The binder covers a patch of the N-terminal domain of an Actinomycetes resolvase where a helix lies beside a β-strand. The surface mixes hydrophobic side chains with charged ones, and the strand also offers backbone for hydrogen bonding.

Target sequence: MGLIHAWRMQRLVSDARTAFERGDLTFIAGFDIDTRRRVSMKQIRREIDLIINAVEPIGWECVSVEPFLASVKIDFLRQS

The binder is a nanobody of 112 residues, starting as: EVQLVESGGGLVQAGGSLRLSCVASGIISIKSELAWYRQPPGNERDWVATIWFALTAYADSVKGRFTVSRDNAKNTLYLQMNSLEPEDTATYYCWDDIRDIWGQGTLVTVSS

A model of the two together, with the target as the first chain:
Amino acid sequence: MGLIHAWRMQRLVSDARTAFERGDLTFIAGFDIDTRRRVSMKQIRREIDLIINAVEPIGWECVSVEPFLASVKIDFLRQS
Amino acid sequence: EVQLVESGGGLVQAGGSLRLSCVASGIISIKSELAWYRQPPGNERDWVATIWFALTAYADSVKGRFTVSRDNAKNTLYLQMNSLEPEDTATYYCWDDIRDIWGQGTLVTVSS
């Protein structure tokens, strides 16, 4: 099972679509890493790729991925 | 055609440090996973470290001693190697996953 539940992904895509249709210039996604559990970078990378692949087709472009406290922050800009 | 060129290798005593550079001849995508591999004499090429955006990962044998970083403006990948051991002796290669290209390597020799 990935780091993001399927229903959370559906909500994320819905939020990304809403932000795009609203005319937002940026969209920020992310998820928390359970620090009580050993999580490999491979698992983290896979979850990030799933998010990028779900959000970019709406009209966004991923421009940054960075660790942020116990979470991962993924920044998107509106494609021109 | 984009080429990768490693530099910074040489002879160093155990406990020493070296900084390797991998310079690309053209623009490397910000989405590229860039990695260092090494091939010890007479052995197969082993993964060392990877950087993708701001995320990094390391082989267990180098964790805490090596640091990978990139400078996107200079199309350059770096490997800072500290607390070097004789087992780190190898030819070090850089790799760009999107273009699937390798550099020609830089030799690091760690003497005891």
């Amino acid at each position: 099972m990935g780091l993001i539940h399927a229903w959370r992904m559906q909500r994320l895509v819905s939020d990304a679509r809403t932000a795009f249709e609203r005319g937002d210039l940026t969209f920020i996604a992310g998820f928390d890493i359970d620090t009580r559990r050993r999580v490999s970078m491979k698992q983290i990378r896979r979850e990030i790729d799933l998010i990028i692949n779900a959000v970019e087709p709406i009209g966004w472009e991923c421009v940054s991925v960075e660790p942020f406290l116990a979470s991962v922050k993924i920044d998107f800009l509106r494609q021109s | 055609e984009v080429q990768l060129v490693e530099s910074g290798g040489g002879l160093v005593q155990a406990g020493g440090s070296l900084r390797l550079s991998c310079v690309a001849s053209g623009i490397i995508s910000i989405k590229s996973e860039l990695a260092w591999y090494r091939q010890p004499p007479g052995n197969e090429r082993d993964w060392v470290a990877t950087i993708w955006f701001a995320l990094t990962a390391y082989a267990d044998s180098v964790k805490g001693r090596f640091t990978v970083s990139r400078d996107n403006a200079k199309n350059t990948l770096y490997l800072q190697m500290n607390s070097l051991e004789p087992e780190d002796t190898a030819t070090y290669y850089c790799w760009d996953d999107i273009r699937d290209i390798w550099g020609q390597g830089t030799l690091v020799t760690v003497s005891s």

Numbering runs sequentially along each chain and follows no antibody scheme. At the start, the nanobody's CDR2 spans the patch: W52 and A57 meet the target helix, F53 and A54 meet the strand, and L55 touches both. In CDR1, I30 rests on target V63, while K31 and E33 form salt bridges with target E56 and R45, respectively.

All structures and binding changes here come from a model's assessment of each interface, not from measurement. Every mutation is in the binder, and each design is compared with the template, the best design so far.

## Design 1: F53L

How does the F53L variant bind compared with the template?

Prediction: It binds more weakly.

F53 lies against target C62, S64 and V65. With leucine, the nanobody has no reliably modelled position on the target. Leucine is hydrophobic too, so what is missing may be the broad, flat ring.

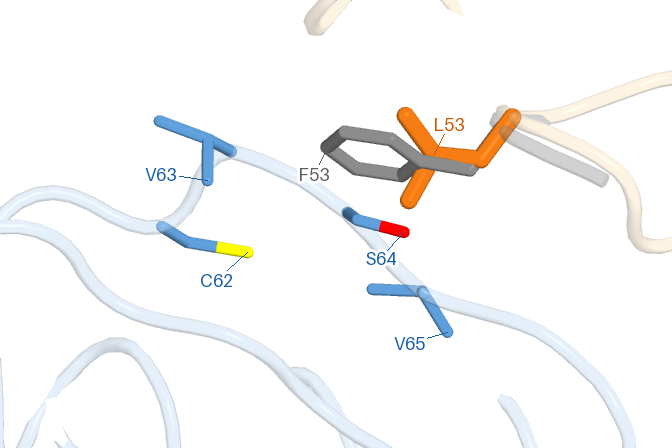
F53L laid onto the template's pose near target C62 to V65, with the old side chain gray, the new one orange and target residues blue. Each close-up shows one of several predicted models, with close polar atoms joined by dashes; only those that persist from model to model count as bonds in the text.

## Design 2: L55V

If we make L55V, do we lose affinity?

Prediction: Yes, affinity falls.

L55 reaches target M41, V65 and P67, and the valine variant cannot be placed with confidence. Valine is shorter and branches next to the backbone, so it probably fits this hydrophobic surface less well.

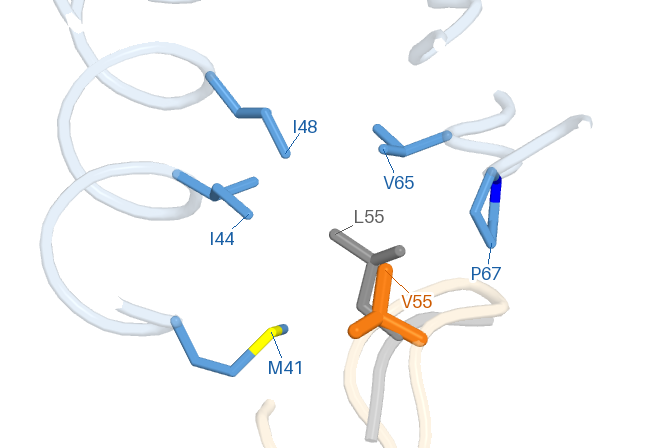
L55V among target M41, I44, I48, V65 and P67.

## Design 3: A54I

Does A54I improve binding, or is it a liability?

Prediction: It's a liability.

A54 makes a backbone-to-backbone hydrogen bond with target V65 and touches E66. Isoleucine leaves the binding mode uncertain. Its bulk close to the main chain may hinder the approach that this bond requires.

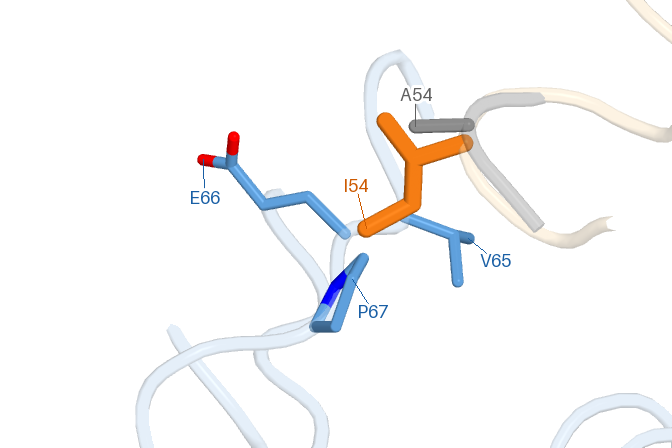
A54I overlaid on the template's pose, beside target V65, E66 and P67.

## Design 4: F53W

Is binding impaired by F53W?

Prediction: No, it's about the same.

Tryptophan keeps the contacts with target C62, S64 and V65 and adds V63, while binder W52 loses touch with target I52. The gain and loss may offset each other. The template keeps F53.

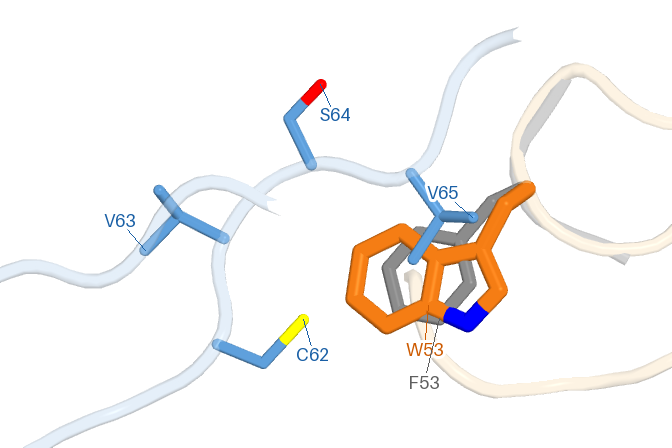
F53W with target C62, V63, S64 and V65.

## Design 5: A57W

Is A57W a mutation we would regret ordering?

Prediction: No, it improves binding.

Both residues contact target M41, but an indole ring offers far more surface than a methyl group, and methionine often packs well against aromatic rings. That may explain the gain. Elsewhere, binder F53 picks up target V63, and binder L55 lets go of M41. A57W joins the template.

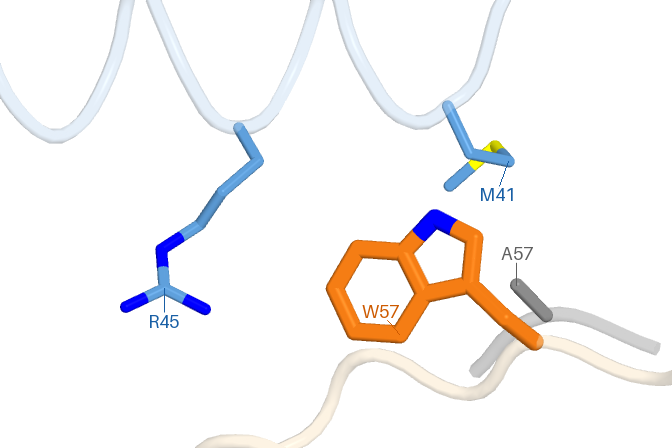
A57W beside target M41 and R45.

## Design 6: W52Q

Consider W52Q. Does it raise, lower or preserve binding?

Prediction: It lowers it sharply.

In this template, W52 sits against target R45, I48, I52 and V65. No dependable complex emerges with glutamine, whose polar amide is probably a poor partner for this largely hydrophobic group of residues.

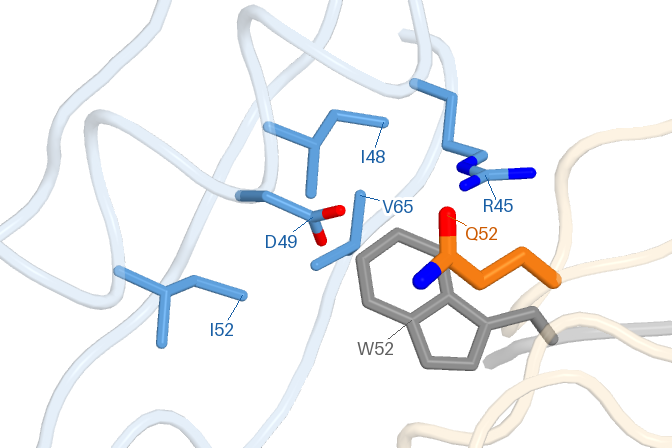
W52Q with target R45, I48, D49, I52 and V65.

## Design 7: F53M+W57A+R99K

How does F53M+W57A+R99K bind relative to the template?

Prediction: It binds much more weakly.

The mutations remove the F53 ring from target C62 to V65 and the W57 ring from target M41. R99, in CDR3, has no consistent target contact to lose. The variant's placement is unresolved. Undoing A57W plausibly contributes, but the three effects cannot be separated.

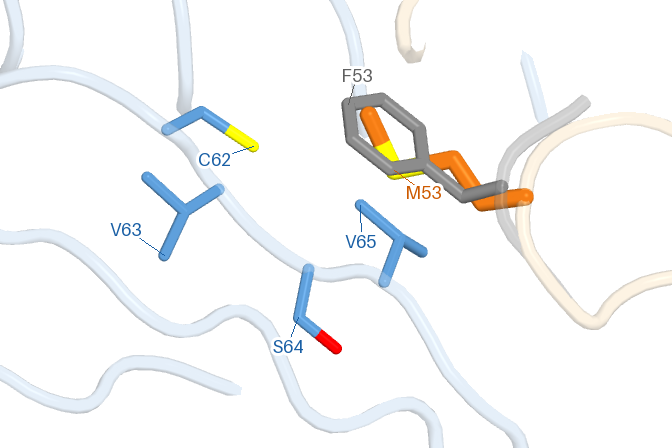
The F53M mutation beside target C62 to V65.

## Design 8: W52F

Does making W52F cost us affinity?

Prediction: No, we gain a great deal.

Phenylalanine keeps target R45 and I48 but gives up I52 and V65. New contacts appear elsewhere: the binder's framework W47 and CDR2 T50 meet target M41, and its W57 reaches target I44. The smaller ring may let the nanobody settle closer to the helix, so a residue that touches less can still serve the whole interface better. The template now carries W52F+A57W.

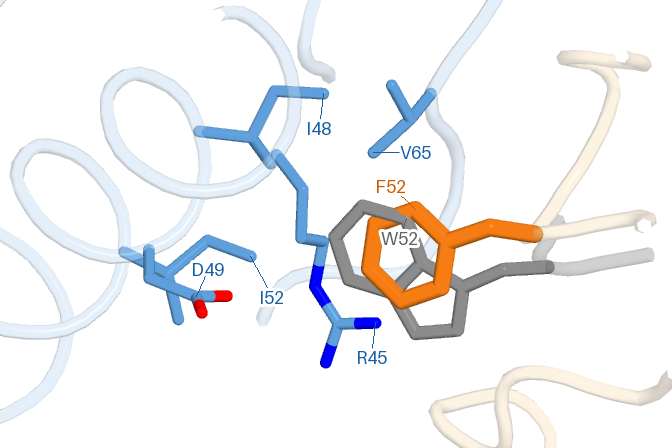
W52F with target R45, I48, D49, I52 and V65.

## Design 9: F52I+L55F+D97P

Is F52I+L55F+D97P an improvement or a liability?

Prediction: It's a serious liability for binding.

In the template, F52 contacts target R45 and I48, L55 lies along target V65, E66 and P67, and D97 in CDR3 forms a salt bridge with R45. The variant finds no convincing position. Proline cannot make that bridge, and both hydrophobic residues change shape, so any of the three could be responsible.

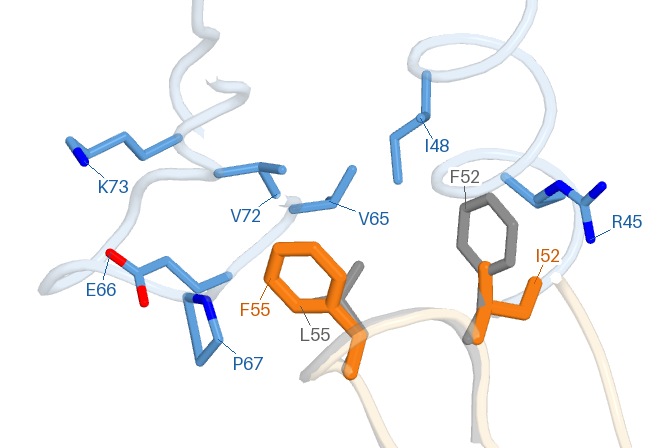
L55F and F52I laid onto the template's pose, near target R45, I48, V65, E66 and P67.

## Design 10: F53W

Does F53W impair binding now that the template has F52 and W57?

Prediction: No, binding is preserved.

Either ring covers target C62, V63, S64 and V65. The strand seems to accept both aromatics, and the larger one finds no new partner. F53 stays.

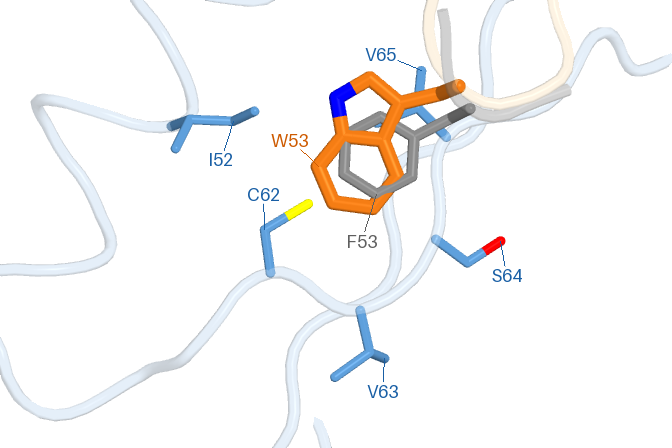
F53W near target I52 and C62 to V65.

## Design 11: A54K

Would we regret ordering A54K?

Prediction: Not really; binding is essentially unchanged.

Lysine retains the backbone hydrogen bond with target V65 and the contact with E66, and adds a salt bridge to E66. Surface charge pairs often yield little, because both partners must shed water and lose mobility, which may be the case here. The template keeps A54.

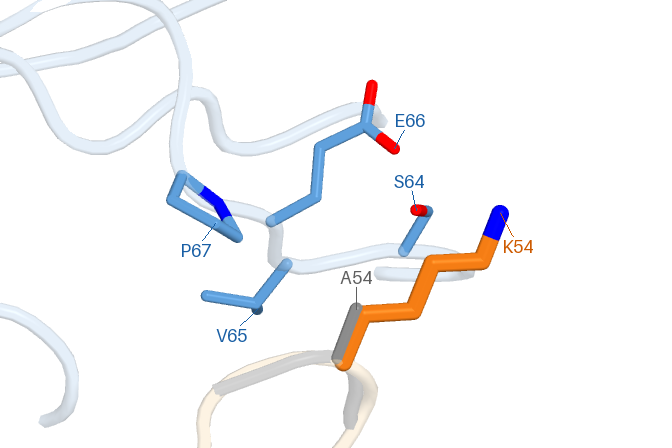
A54K beside target S64, V65, E66 and P67.

## Design 12: K31R

Take K31R. Does binding rise, fall or hold?

Prediction: It holds.

Arginine makes the same salt bridge with target E56 that lysine does, so either positive group appears to serve. The template is unchanged.

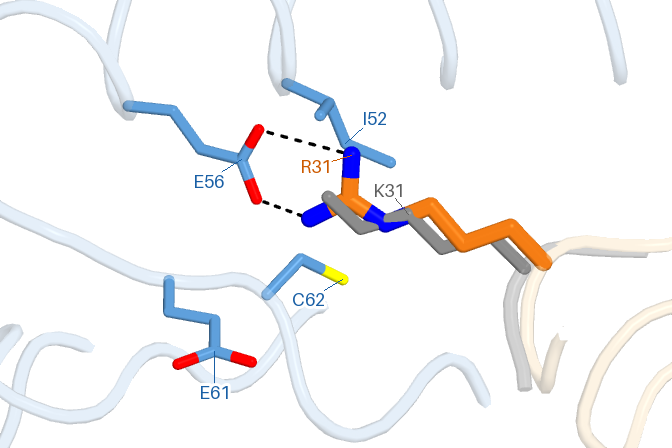
K31R with target I52, E56, E61 and C62.

## Design 13: K31H+F52Y+A54V

How does K31H+F52Y+A54V compare with the template?

Prediction: It binds far more weakly.

No trustworthy arrangement is modelled, and each mutation is a suspect. Histidine, mostly neutral, is a poor substitute in the bridge to target E56. Tyrosine adds a hydroxyl to the ring that meets target R45 and I48. Valine, like isoleucine earlier, branches beside the backbone bond to target V65.

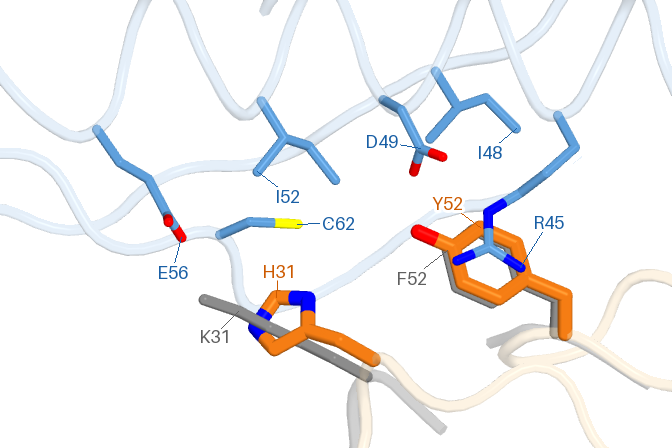
F52Y and K31H near target R45, I48, I52 and E56.

## Design 14: W57Y

If we make W57Y, do we give up affinity?

Prediction: Yes, affinity falls steeply.

Tryptophan touches target M41 and I44, whereas tyrosine keeps only M41. Being aromatic is apparently not enough here: the larger indole may be needed to cover both helix residues.

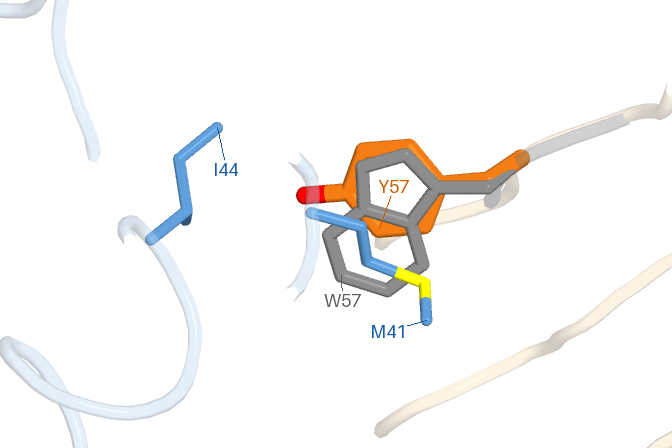
W57Y beside target M41 and I44.

## Design 15: F52Y+F53L+A54F

Does F52Y+F53L+A54F help binding or harm it?

Prediction: It harms it badly.

These neighbours hold target R45 and I48 on the helix and C62 to E66 on the strand, and the variant has no well-defined fit. F53L alone weakens predicted binding in design 1, and F52Y also occurs in design 13, but the loss cannot be assigned to one mutation.

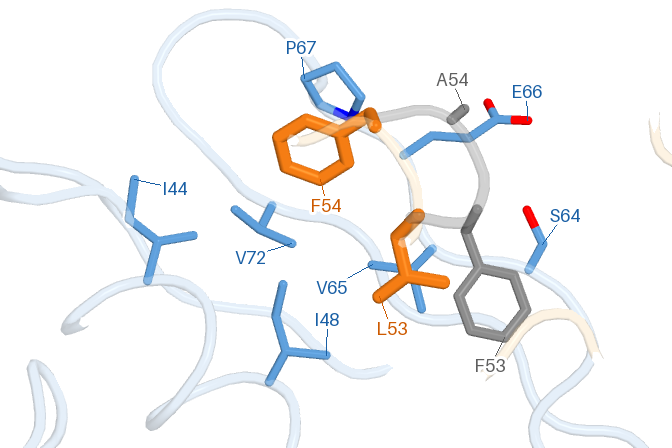
A54F and F53L near target I48, S64, V65, E66 and P67.

## Design 16: L55I

Is binding impaired by L55I?

Prediction: Yes, it's impaired.

Both isomers touch target V65, E66 and P67, so the contacts do not explain the drop. Together with L55V, it suggests that branching next to the backbone suits this position poorly.

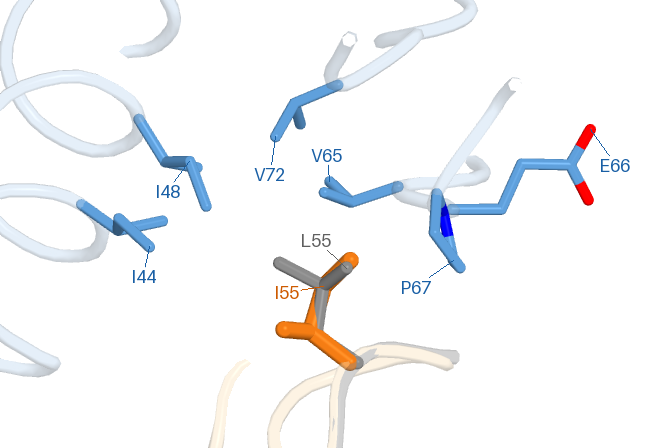
L55I among target I44, I48, V65, E66, P67 and V72.

## Design 17: K31L+A54M+W57M

Is K31L+A54M+W57M an order we would regret?

Prediction: Probably; binding gets much worse.

Leucine removes the charge that pairs with target E56, M54 adds bulk beside target V65 and E66, and M57 replaces the indole on target M41 and I44. Where this variant would sit is unclear. Losing W57 is a plausible cause, given design 14, though it is not isolated here.

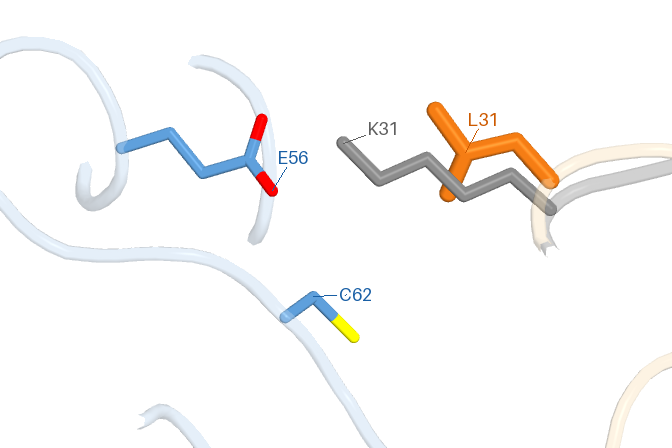
K31L superimposed on the template's pose, with target E56 and C62.

## Design 18: K31R+F53W+A54K

Consider K31R+F53W+A54K. Does it raise, lower or preserve binding?

Prediction: It raises it.

R31 keeps the bridge to target E56, and W53 still covers target C62 to V65. K54 holds the backbone bond to target V65 and adds a salt bridge with E66. Each mutation alone is about neutral on this template, and the new bridge also forms with A54K alone, so no single one earns the credit. Small benefits may be adding up. All three are carried forward.

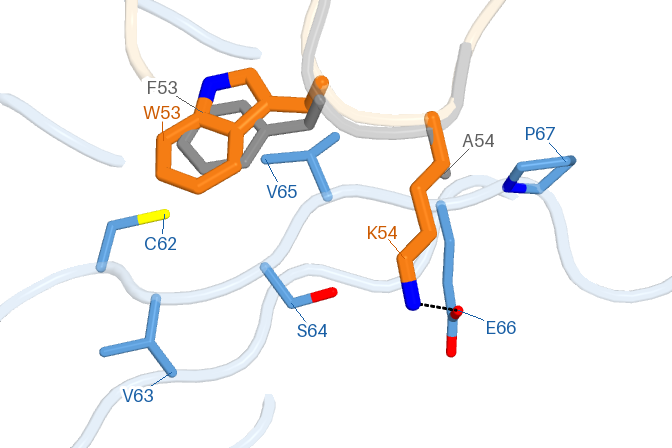
F53W and A54K along target C62 to P67.

## Design 19: L55W

How does the L55W variant bind compared with the template?

Prediction: It binds far more weakly.

L55 rests on target V65, E66 and P67, and with tryptophan the complex is no longer modelled reliably. The indole is probably too large for the space that leucine occupies. L55 stays.

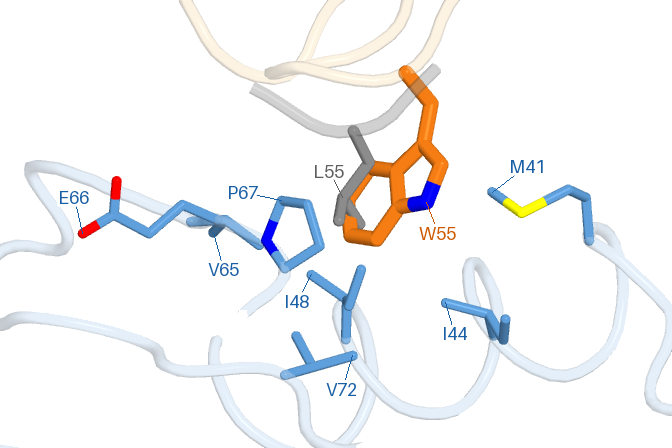
L55W among target M41, I44, I48, V65, E66 and P67.

## The resulting nanobody

The best design overall is design 18, which carries K31R+W52F+F53W+A54K+A57W relative to the start. It is predicted to bind far better than the starting nanobody, and its interface is modelled with confidence.

Final sequence: EVQLVESGGGLVQAGGSLRLSCVASGIISIRSELAWYRQPPGNERDWVATIFWKLTWYADSVKGRFTVSRDNAKNTLYLQMNSLEPEDTATYYCWDDIRDIWGQGTLVTVSS

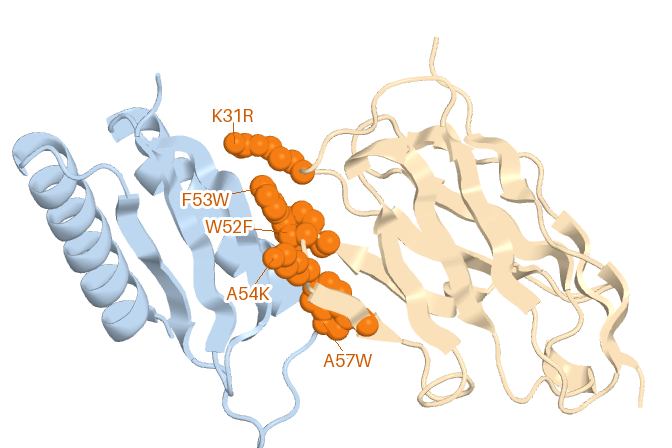
The whole final complex, with the target pale blue, the binder pale orange and the side chains that differ from the start as orange spheres.

## What this target wants

The predictions favor an interface carried by CDR2, with side chains sized for each position. Against the helix, they favor phenylalanine at binder position 52, on target R45 and I48, and tryptophan at 57, on target M41 and I44. Binder W47 and T50 add to the packing around M41. Ring size matters in opposite directions: the smaller ring does much better at 52, the larger one at 57.

Along the strand, they favor an aromatic at binder position 53, over target C62 to V65, and leucine at 55, against target V65 to P67. Position 54 should keep its backbone hydrogen bond to target V65, as both alanine and lysine do.

Around this core, the favored design matches charges: binder R31 with target E56, binder K54 with target E66, and binder E33 and D97 with target R45. R31, W53 and K54 improve predicted binding as a set, so neutral mutations can be worth combining.

The predictions argue against glutamine at 52, leucine at 53, isoleucine at 54, tyrosine or alanine at 57, and valine, isoleucine or tryptophan at 55. Tyrosine or isoleucine at 52, other large hydrophobic residues at 54, and loss of charge at 31 or 97 also deserve caution, though they appear only alongside other mutations.